Mutating an antibody against a bacterial DUF3303 protein

The target, a bacterial DUF3303 domain-containing protein: MAQKIYKLFLIKGFTEAWYQLSKEEQTAAMVKVNAALEKVGGQRLALCDSRWASEQWPAFGVEVFPDIEAEQKHIQLLSEFDWFRYLEAMTVLGTEWQPV

The starting antibody Fv: VH: EVQLVQSGAEVKKPGSSVKVSCKASGGTLLNVGISWVRQAPGQGLEWMGVIVPTYDIQNYAQKFQGRVTITADESTSTAYMELSSLRSEDTAVYYCARSKNSTTRFDSWGQGTLVTVSS VL: NFMLTQPHSVSESPGKTVTISCTRSSGDIQFGMVQWYQQRPGSAPTTVIYEHDKRPSGVPDRFSGSIDSSSNSASLTISGLKTEDEADYYCQSVKGGMISFVFGGGTKLTVL

Co-folded model of the target and the binder:
Amino acid sequence: MAQKIYKLFLIKGFTEAWYQLSKEEQTAAMVKVNAALEKVGGQRLALCDSRWASEQWPAFGVEVFPDIEAEQKHIQLLSEFDWFRYLEAMTVLGTEWQPV
Amino acid sequence: EVQLVQSGAEVKKPGSSVKVSCKASGGTLLNVGISWVRQAPGQGLEWMGVIVPTYDIQNYAQKFQGRVTITADESTSTAYMELSSLRSEDTAVYYCARSKNSTTRFDSWGQGTLVTVSS
Amino acid sequence: NFMLTQPHSVSESPGKTVTISCTRSSGDIQFGMVQWYQQRPGSAPTTVIYEHDKRPSGVPDRFSGSIDSSSNSASLTISGLKTEDEADYYCQSVKGGMISFVFGGGTKLTVL
Repeated sequence: MAQKIYKLFLIKGFTEAWYQLSKEEQTAAMVKVNAALEKVGGQRLALCDSRWASEQWPAFGVEVFPDIEAEQKHIQLLSEFDWFRYLEAMTVLGTEWQPV
Repeated sequence: EVQLVQSGAEVKKPGSSVKVSCKASGGTLLNVGISWVRQAPGQGLEWMGVIVPTYDIQNYAQKFQGRVTITADESTSTAYMELSSLRSEDTAVYYCARSKNSTTRFDSWGQGTLVTVSS
Repeated sequence: NFMLTQPHSVSESPGKTVTISCTRSSGDIQFGMVQWYQQRPGSAPTTVIYEHDKRPSGVPDRFSGSIDSSSNSASLTISGLKTEDEADYYCQSVKGGMISFVFGGGTKLTVL
């Protein structure tokens, strides 16, 4: 049975390359980001503003994927339009845990 | 092509509950969200809530929190919306709507179910 | 939470172009995906624009969508108006994070 994959992503911010894009280009990129998650059957569970509490990580979020292959495909789709050039972030992956 | 077929019209008294069904034919509830959207006579569309069965997610609009319960039976590909403590203002057509990939848009709508709340 | 504000009604003559606005009250519209639905009397809504500017199969190319980040708004433009375009039109967007859908108040299009 495939296990759902949870991804915590901690956002440092947009890069200078992002701010050099036109508004039309930024809009197109955001459409592609959202479409990539939908295409692999993923779901965003949370997206949080942390500016009030964290100087290092102004935002974070959690996404879930049906399996590791979907999470890997998601990365591939984002890479096709150079998404990682525009956003500084780190991620942690995990599976659902039932502590005893 | 997925079709959403809803249960028939209902007449209810104030204070009672209604449960409307929405069956997805020609498809599955896997990796989709099913939302309920209502429309009072002469009024606009009002989103009530969503279920995403794959991830065990239910999320309700604040206006309906505490009165609405949305459930799904994956084995029959059927979603349900139950609205309790009915008032006359709850008279509306209730639509189910499917969001392909669960996050952005409705790509399929049920035919609507008229619920009339009157004494 | 945010609201989507649409004009209550618009009208225009056959063959002309109409634009229906949809303004978002808070949060940047470019990060929420905007859809447009058409609803004829007695019928369920149908999608005419998704993801800001895309048309589903079967929707004529005279329907177009756009957003303007400076005014925080979306627009549905219908060129070459036909009497069959007379309907109610709703914009819709999403919150970030948890799935939460928001509809605009709707716009009645009359084709005179």

The site has a helical side, including target residues W18, K23, T27, M30, V31 and E38, and a side of strands and loops, including K4, G41, Q43, L45 and V64. The light chain mostly faces the helices, while the heavy chain covers E38 and the strand-and-loop side. Numbering runs sequentially along each chain.

All structures and binding changes here are computed, and none is confirmed by measurement. Each mutant is compared with the baseline, meaning the best design so far.

Q: Is light-chain I99H an upgrade?

A: No, it is predicted to be a large downgrade. This CDR-L3 isoleucine only grazes target Q43, yet with the more polar histidine the antibody cannot be placed reliably on the target. So faint a contact does not explain the drop.

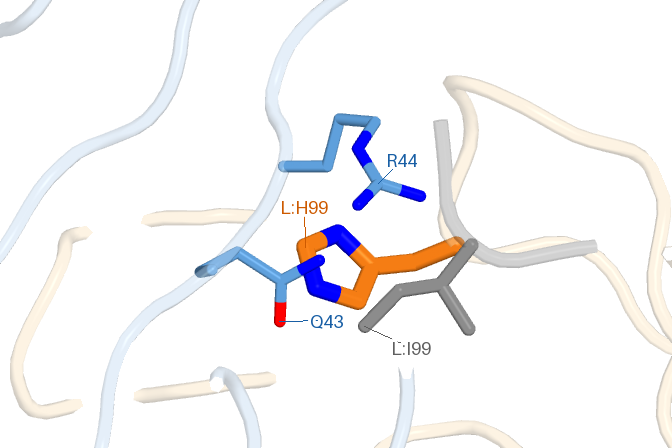
Light-chain I99H overlaid on the baseline pose near target Q43 and R44, with the old side chain gray, the new one orange and target residues blue. Throughout, dashed lines are the polar contacts of just the one model drawn; the text goes by what most predictions agree on, which may be fewer bonds.

Q: What's the binding verdict on heavy-chain S102T?

A: Unfavorable: much weaker predicted binding. The CDR-H3 serine lightly touches target G42 and Q43. Threonine keeps the hydroxyl and adds a methyl group, so crowding is a possible cause, though the mutant's model is too uncertain to show it.

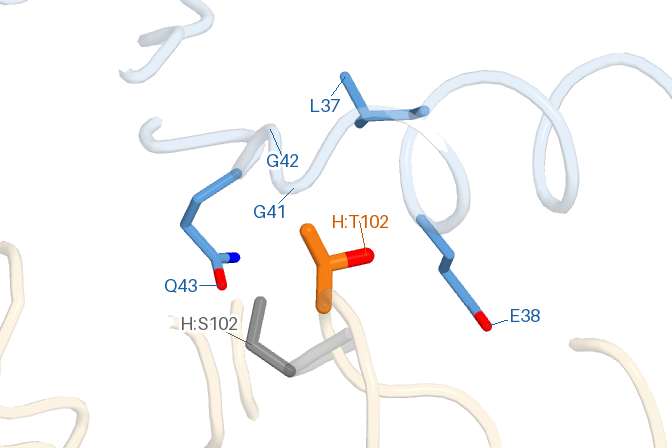
Heavy-chain S102T on the baseline pose, near target L37, E38, G42 and Q43.

Q: True or false: with heavy-chain T104K, the antibody is expected to bind less well than the baseline.

A: True, far less well in the prediction. The CDR-H3 threonine brushes target E38. Lysine might seem a natural partner for that acid, but no dependable complex emerges, perhaps because the longer side chain does not fit.

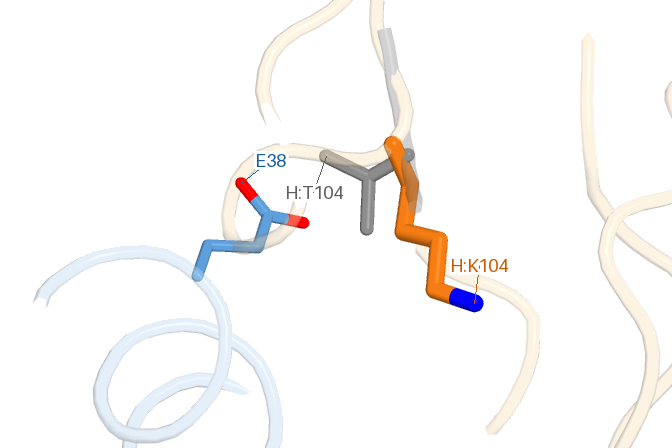
Heavy-chain T104K on the baseline pose, beside target E38.

Q: Is light-chain Q30I an upgrade?

A: Yes, a large predicted upgrade. In CDR-L1, glutamine only skims target W18, K23, Q26, T27 and M30, whereas isoleucine nestles against Q26, T27 and M30. A branched hydrocarbon probably suits the methionine and the nonpolar parts of its neighbors better than an amide does. This mutant becomes the baseline.

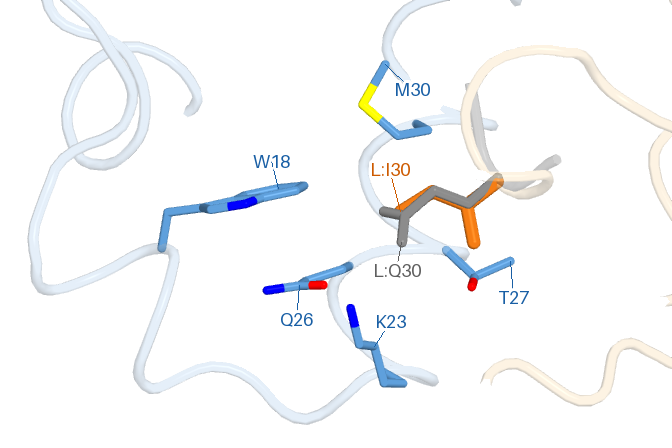
Light-chain Q30I among target W18, K23, Q26, T27 and M30.

Q: What's the binding verdict on light-chain I99A?

A: Unfavorable: computed binding is far weaker. In the new baseline, the isoleucine rests against target Q43, and alanine leaves the binding mode unresolved. Since histidine also fares poorly, the position seems to need isoleucine's shape and nonpolar bulk.

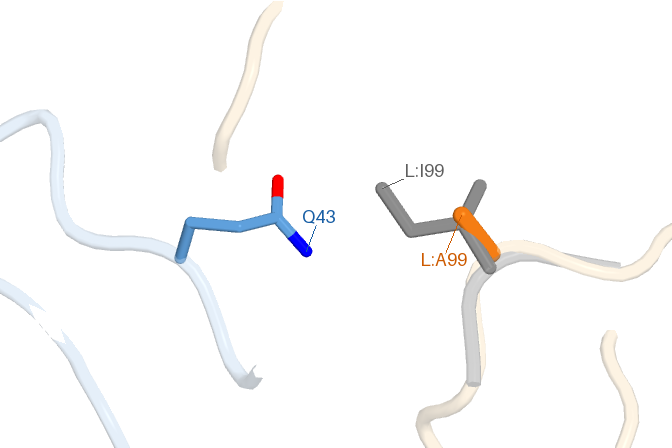
Light-chain I99A on the baseline pose, beside target Q43.

Q: True or false: with light-chain F31A/G97R, predicted binding falls below the baseline.

A: True, and the predicted fall is steep. Light-chain F31 lies against a hydrophobic cluster of target F14, W18 and M30, while light-chain G97 just reaches target L45, A46 and L47. The mutant has no convincing placement. Removing the ring or squeezing arginine into glycine's space could each be responsible.

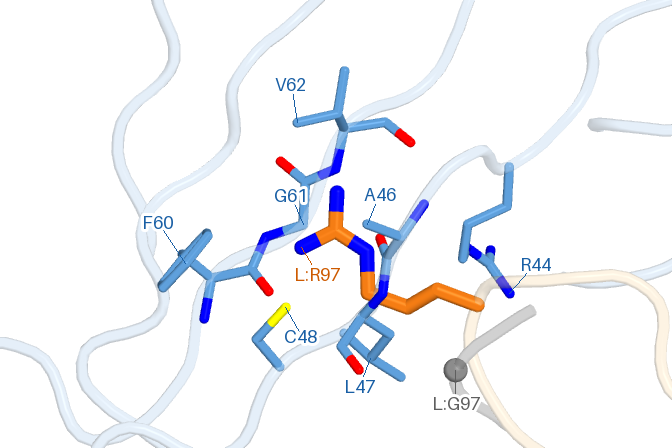
Light-chain G97R on the baseline pose, near target R44, A46, L47 and F60.

Q: Is heavy-chain Y55E/light-chain I30Q an upgrade?

A: No, it is modelled as a major downgrade. The CDR-H2 tyrosine contacts target K4, Q43 and V64 and hydrogen-bonds to the G41 backbone. Glutamate replaces its ring with a charge, while the light-chain mutation undoes the earlier gain. Both may contribute, but the new contacts cannot be determined.

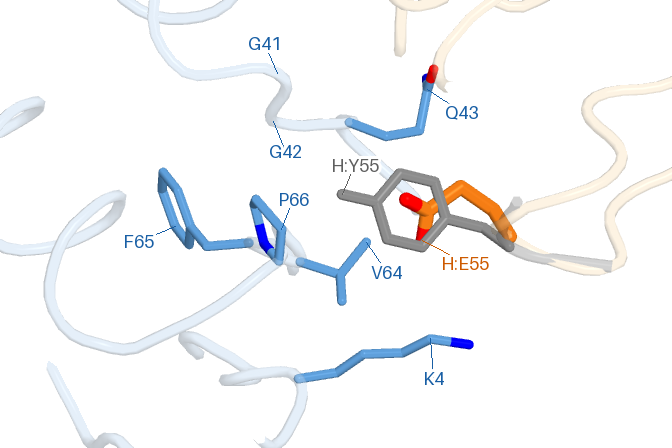
Heavy-chain Y55E on the baseline pose, near target K4, G41, Q43 and V64.

Q: What's the binding verdict on light-chain H52G?

A: Unfavorable: weaker predicted binding, though the loss is milder than those above. The CDR-L2 histidine grazes target T27 and V31, and glycine makes no lasting contact. Elsewhere, heavy-chain S102 gains a hydrogen bond to the target R44 backbone and light-chain I30 gains packing against target W18, but light-chain M33 loses its contact with target N34. The histidine may help set how the antibody sits.

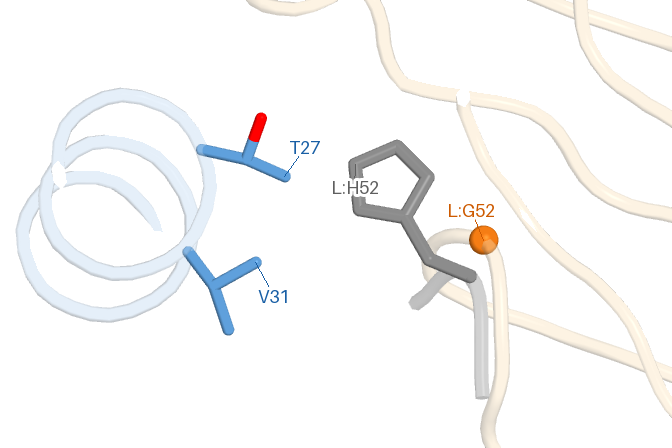
Light-chain H52G beside target T27 and V31.

Q: True or false: with light-chain M98W, the antibody no longer matches the baseline's predicted binding.

A: True, it is expected to bind much less well. This CDR-L3 methionine has no consistent target contact, and the mutant's position is uncertain, so contacts offer no explanation. A bulky, rigid tryptophan may simply be hard to accommodate.

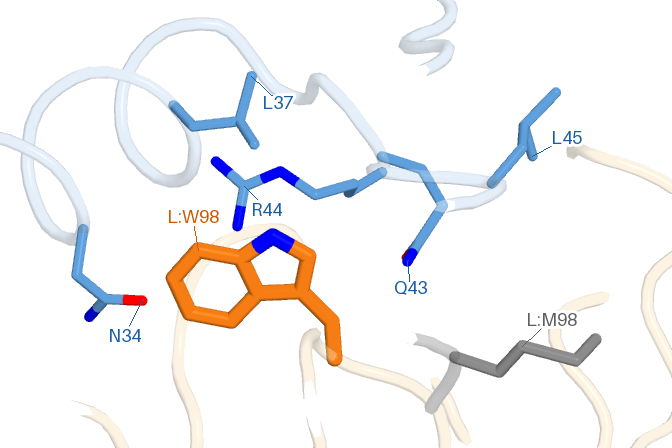
Light-chain M98W on the baseline pose, near target N34, L37, Q43 and L45.

Q: Is light-chain M33Y an upgrade?

A: No, the prediction is a severe downgrade. The CDR-L1 methionine fits against target M30, V31 and N34, whereas tyrosine yields no trustworthy complex. A flexible side chain can probably follow this helical surface in a way that a stiff ring cannot.

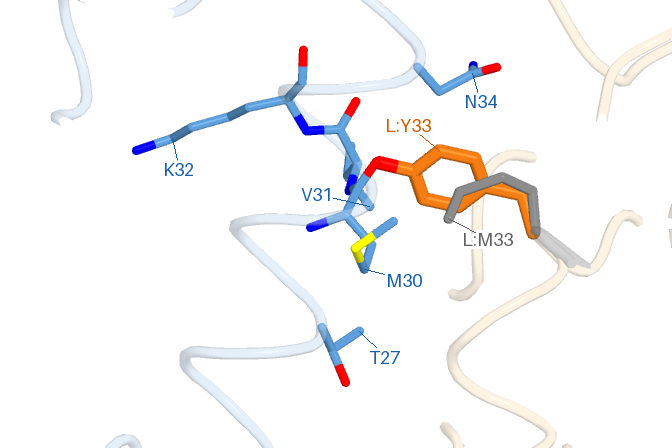
Light-chain M33Y on the baseline pose, near target M30, V31 and N34.

Q: What's the binding verdict on heavy-chain S102D?

A: Unfavorable: modelled binding weakens sharply. In the current baseline, the serine sits against target L37, hydrogen-bonds to the backbone of G42 and Q43, and bonds to Q43 through its own backbone too. Aspartate gives no clear arrangement. It is larger and normally cannot donate a side-chain hydrogen bond. Together with the threonine result, this suggests a snug spot suited to a small hydroxyl side chain.

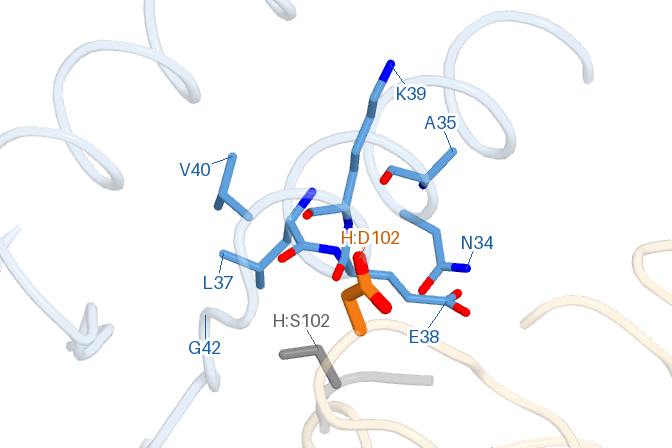
Heavy-chain S102D on the baseline pose, near target N34, L37, E38 and G42.

Q: True or false: with heavy-chain Y55S/R105N, the antibody is expected to bind less well than the baseline.

A: True, by a wide predicted margin. Serine is probably too short to replace tyrosine against target K4, Q43 and V64, and neutral asparagine cannot keep arginine's salt bridge to target E38. No reliable complex is found, and the two effects cannot be separated.

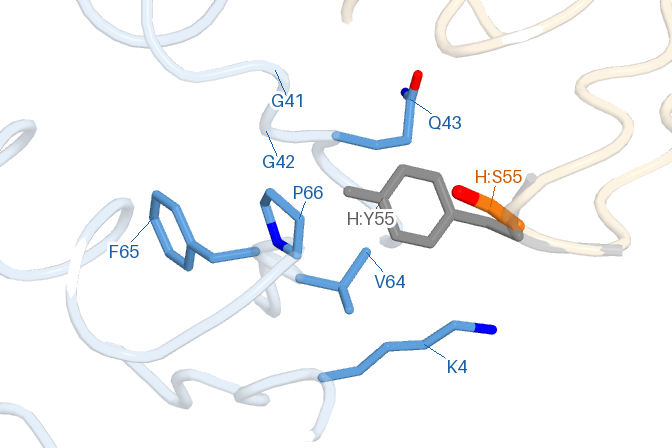
Heavy-chain Y55S on the baseline pose, near target K4, G41, Q43 and V64.

Q: Is heavy-chain S102P/R105G an upgrade?

A: No, it is a large computed downgrade. Proline lacks the hydroxyl and backbone NH that serine can offer target G42 and Q43, and glycine gives up the salt bridge to target E38. Either could also reshape CDR-H3, but the model is too unsettled to say.

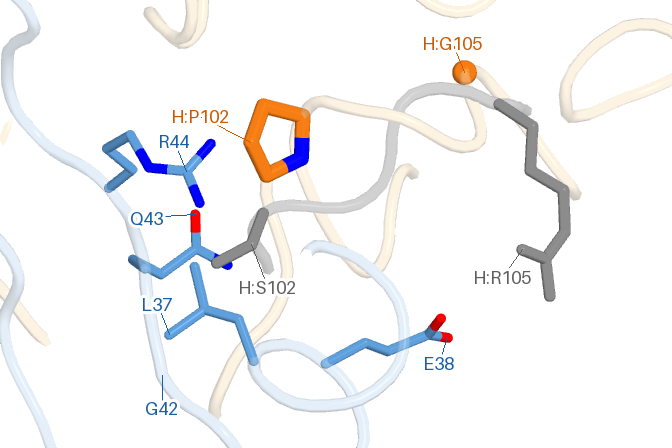
Heavy-chain S102P/R105G near target L37, E38, G42 and Q43.

Q: What's the binding verdict on heavy-chain Y55R?

A: Unfavorable: far weaker expected binding. Changing the tyrosine alone is enough to leave the complex ill-defined. Arginine probably cannot reproduce the ring's fit against target Q43 and V64, and it would bring positive charge near target K4.

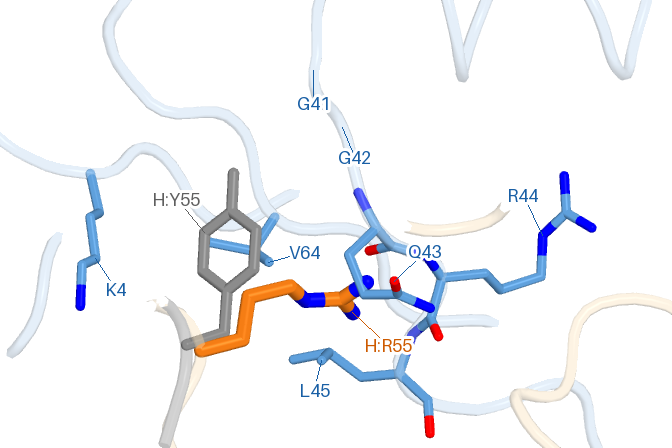
Heavy-chain Y55R on the baseline pose, near target K4, G41, Q43 and V64.

Q: True or false: with light-chain D28Q/I30V, predicted binding falls below the baseline.

A: True, predicted binding is far below it. Light-chain D28 forms a salt bridge with target K23, which glutamine cannot keep, and valine offers target Q26, T27 and M30 one carbon less than isoleucine. Either change could matter, and the mutant's contacts remain uncertain.

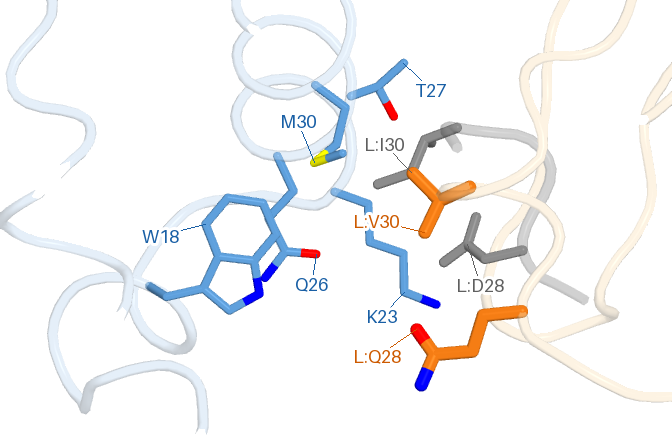
Light-chain D28Q/I30V near target K23, Q26, T27 and M30.

Q: Is heavy-chain L30K/T103S an upgrade?

A: Yes, it is a predicted upgrade. At heavy-chain position 103, threonine only brushes target E38, while the smaller serine settles against it. At position 30 in CDR-H1, neither leucine nor lysine keeps a target contact. The closer fit is a plausible cause, but neither mutation is tested alone, so neither can take the credit. Both are carried forward.

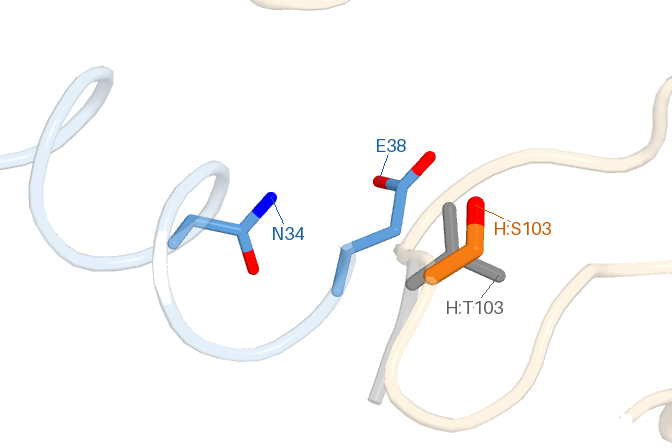
Heavy-chain T103S beside target N34 and E38.

The best design overall combines light-chain Q30I with heavy-chain L30K/T103S. It is predicted to bind far better than the start, with a confidently modelled interface.

Its sequence: VH: EVQLVQSGAEVKKPGSSVKVSCKASGGTLKNVGISWVRQAPGQGLEWMGVIVPTYDIQNYAQKFQGRVTITADESTSTAYMELSSLRSEDTAVYYCARSKNSSTRFDSWGQGTLVTVSS VL: NFMLTQPHSVSESPGKTVTISCTRSSGDIIFGMVQWYQQRPGSAPTTVIYEHDKRPSGVPDRFSGSIDSSSNSASLTISGLKTEDEADYYCQSVKGGMISFVFGGGTKLTVL

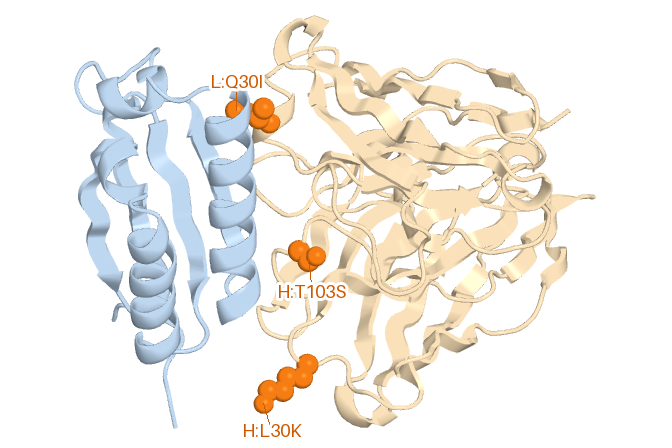
The whole final complex, with the target pale blue, the antibody pale orange and the side chains that differ from the start as orange spheres.

Along the target's helices, the predictions favor well-fitted nonpolar side chains from the light chain: I30 against target Q26, T27 and M30, aromatic F31 against target F14 and M30, and flexible M33 against target M30, V31 and N34. They also favor keeping light-chain H52, M98 and I99, despite their modest or absent contacts.

On the heavy chain, they favor Y55, with its ring against target K4, Q43, V64 and F65 and its hydroxyl bonded to the G41 backbone, and a small S102 that hydrogen-bonds to the target backbone around G42. The best design also holds salt bridges from heavy-chain R105 to target E38 and from light-chain D28 to target K23. Those two antibody residues, like light-chain F31 and heavy-chain K30 and S103, are tested only through paired mutations, so their individual worth is less certain.

The predictions argue against adding bulk at heavy-chain 102 or 104 or light-chain 33 or 98, returning glutamine to light-chain 30, or trading heavy-chain Y55 for a charged side chain.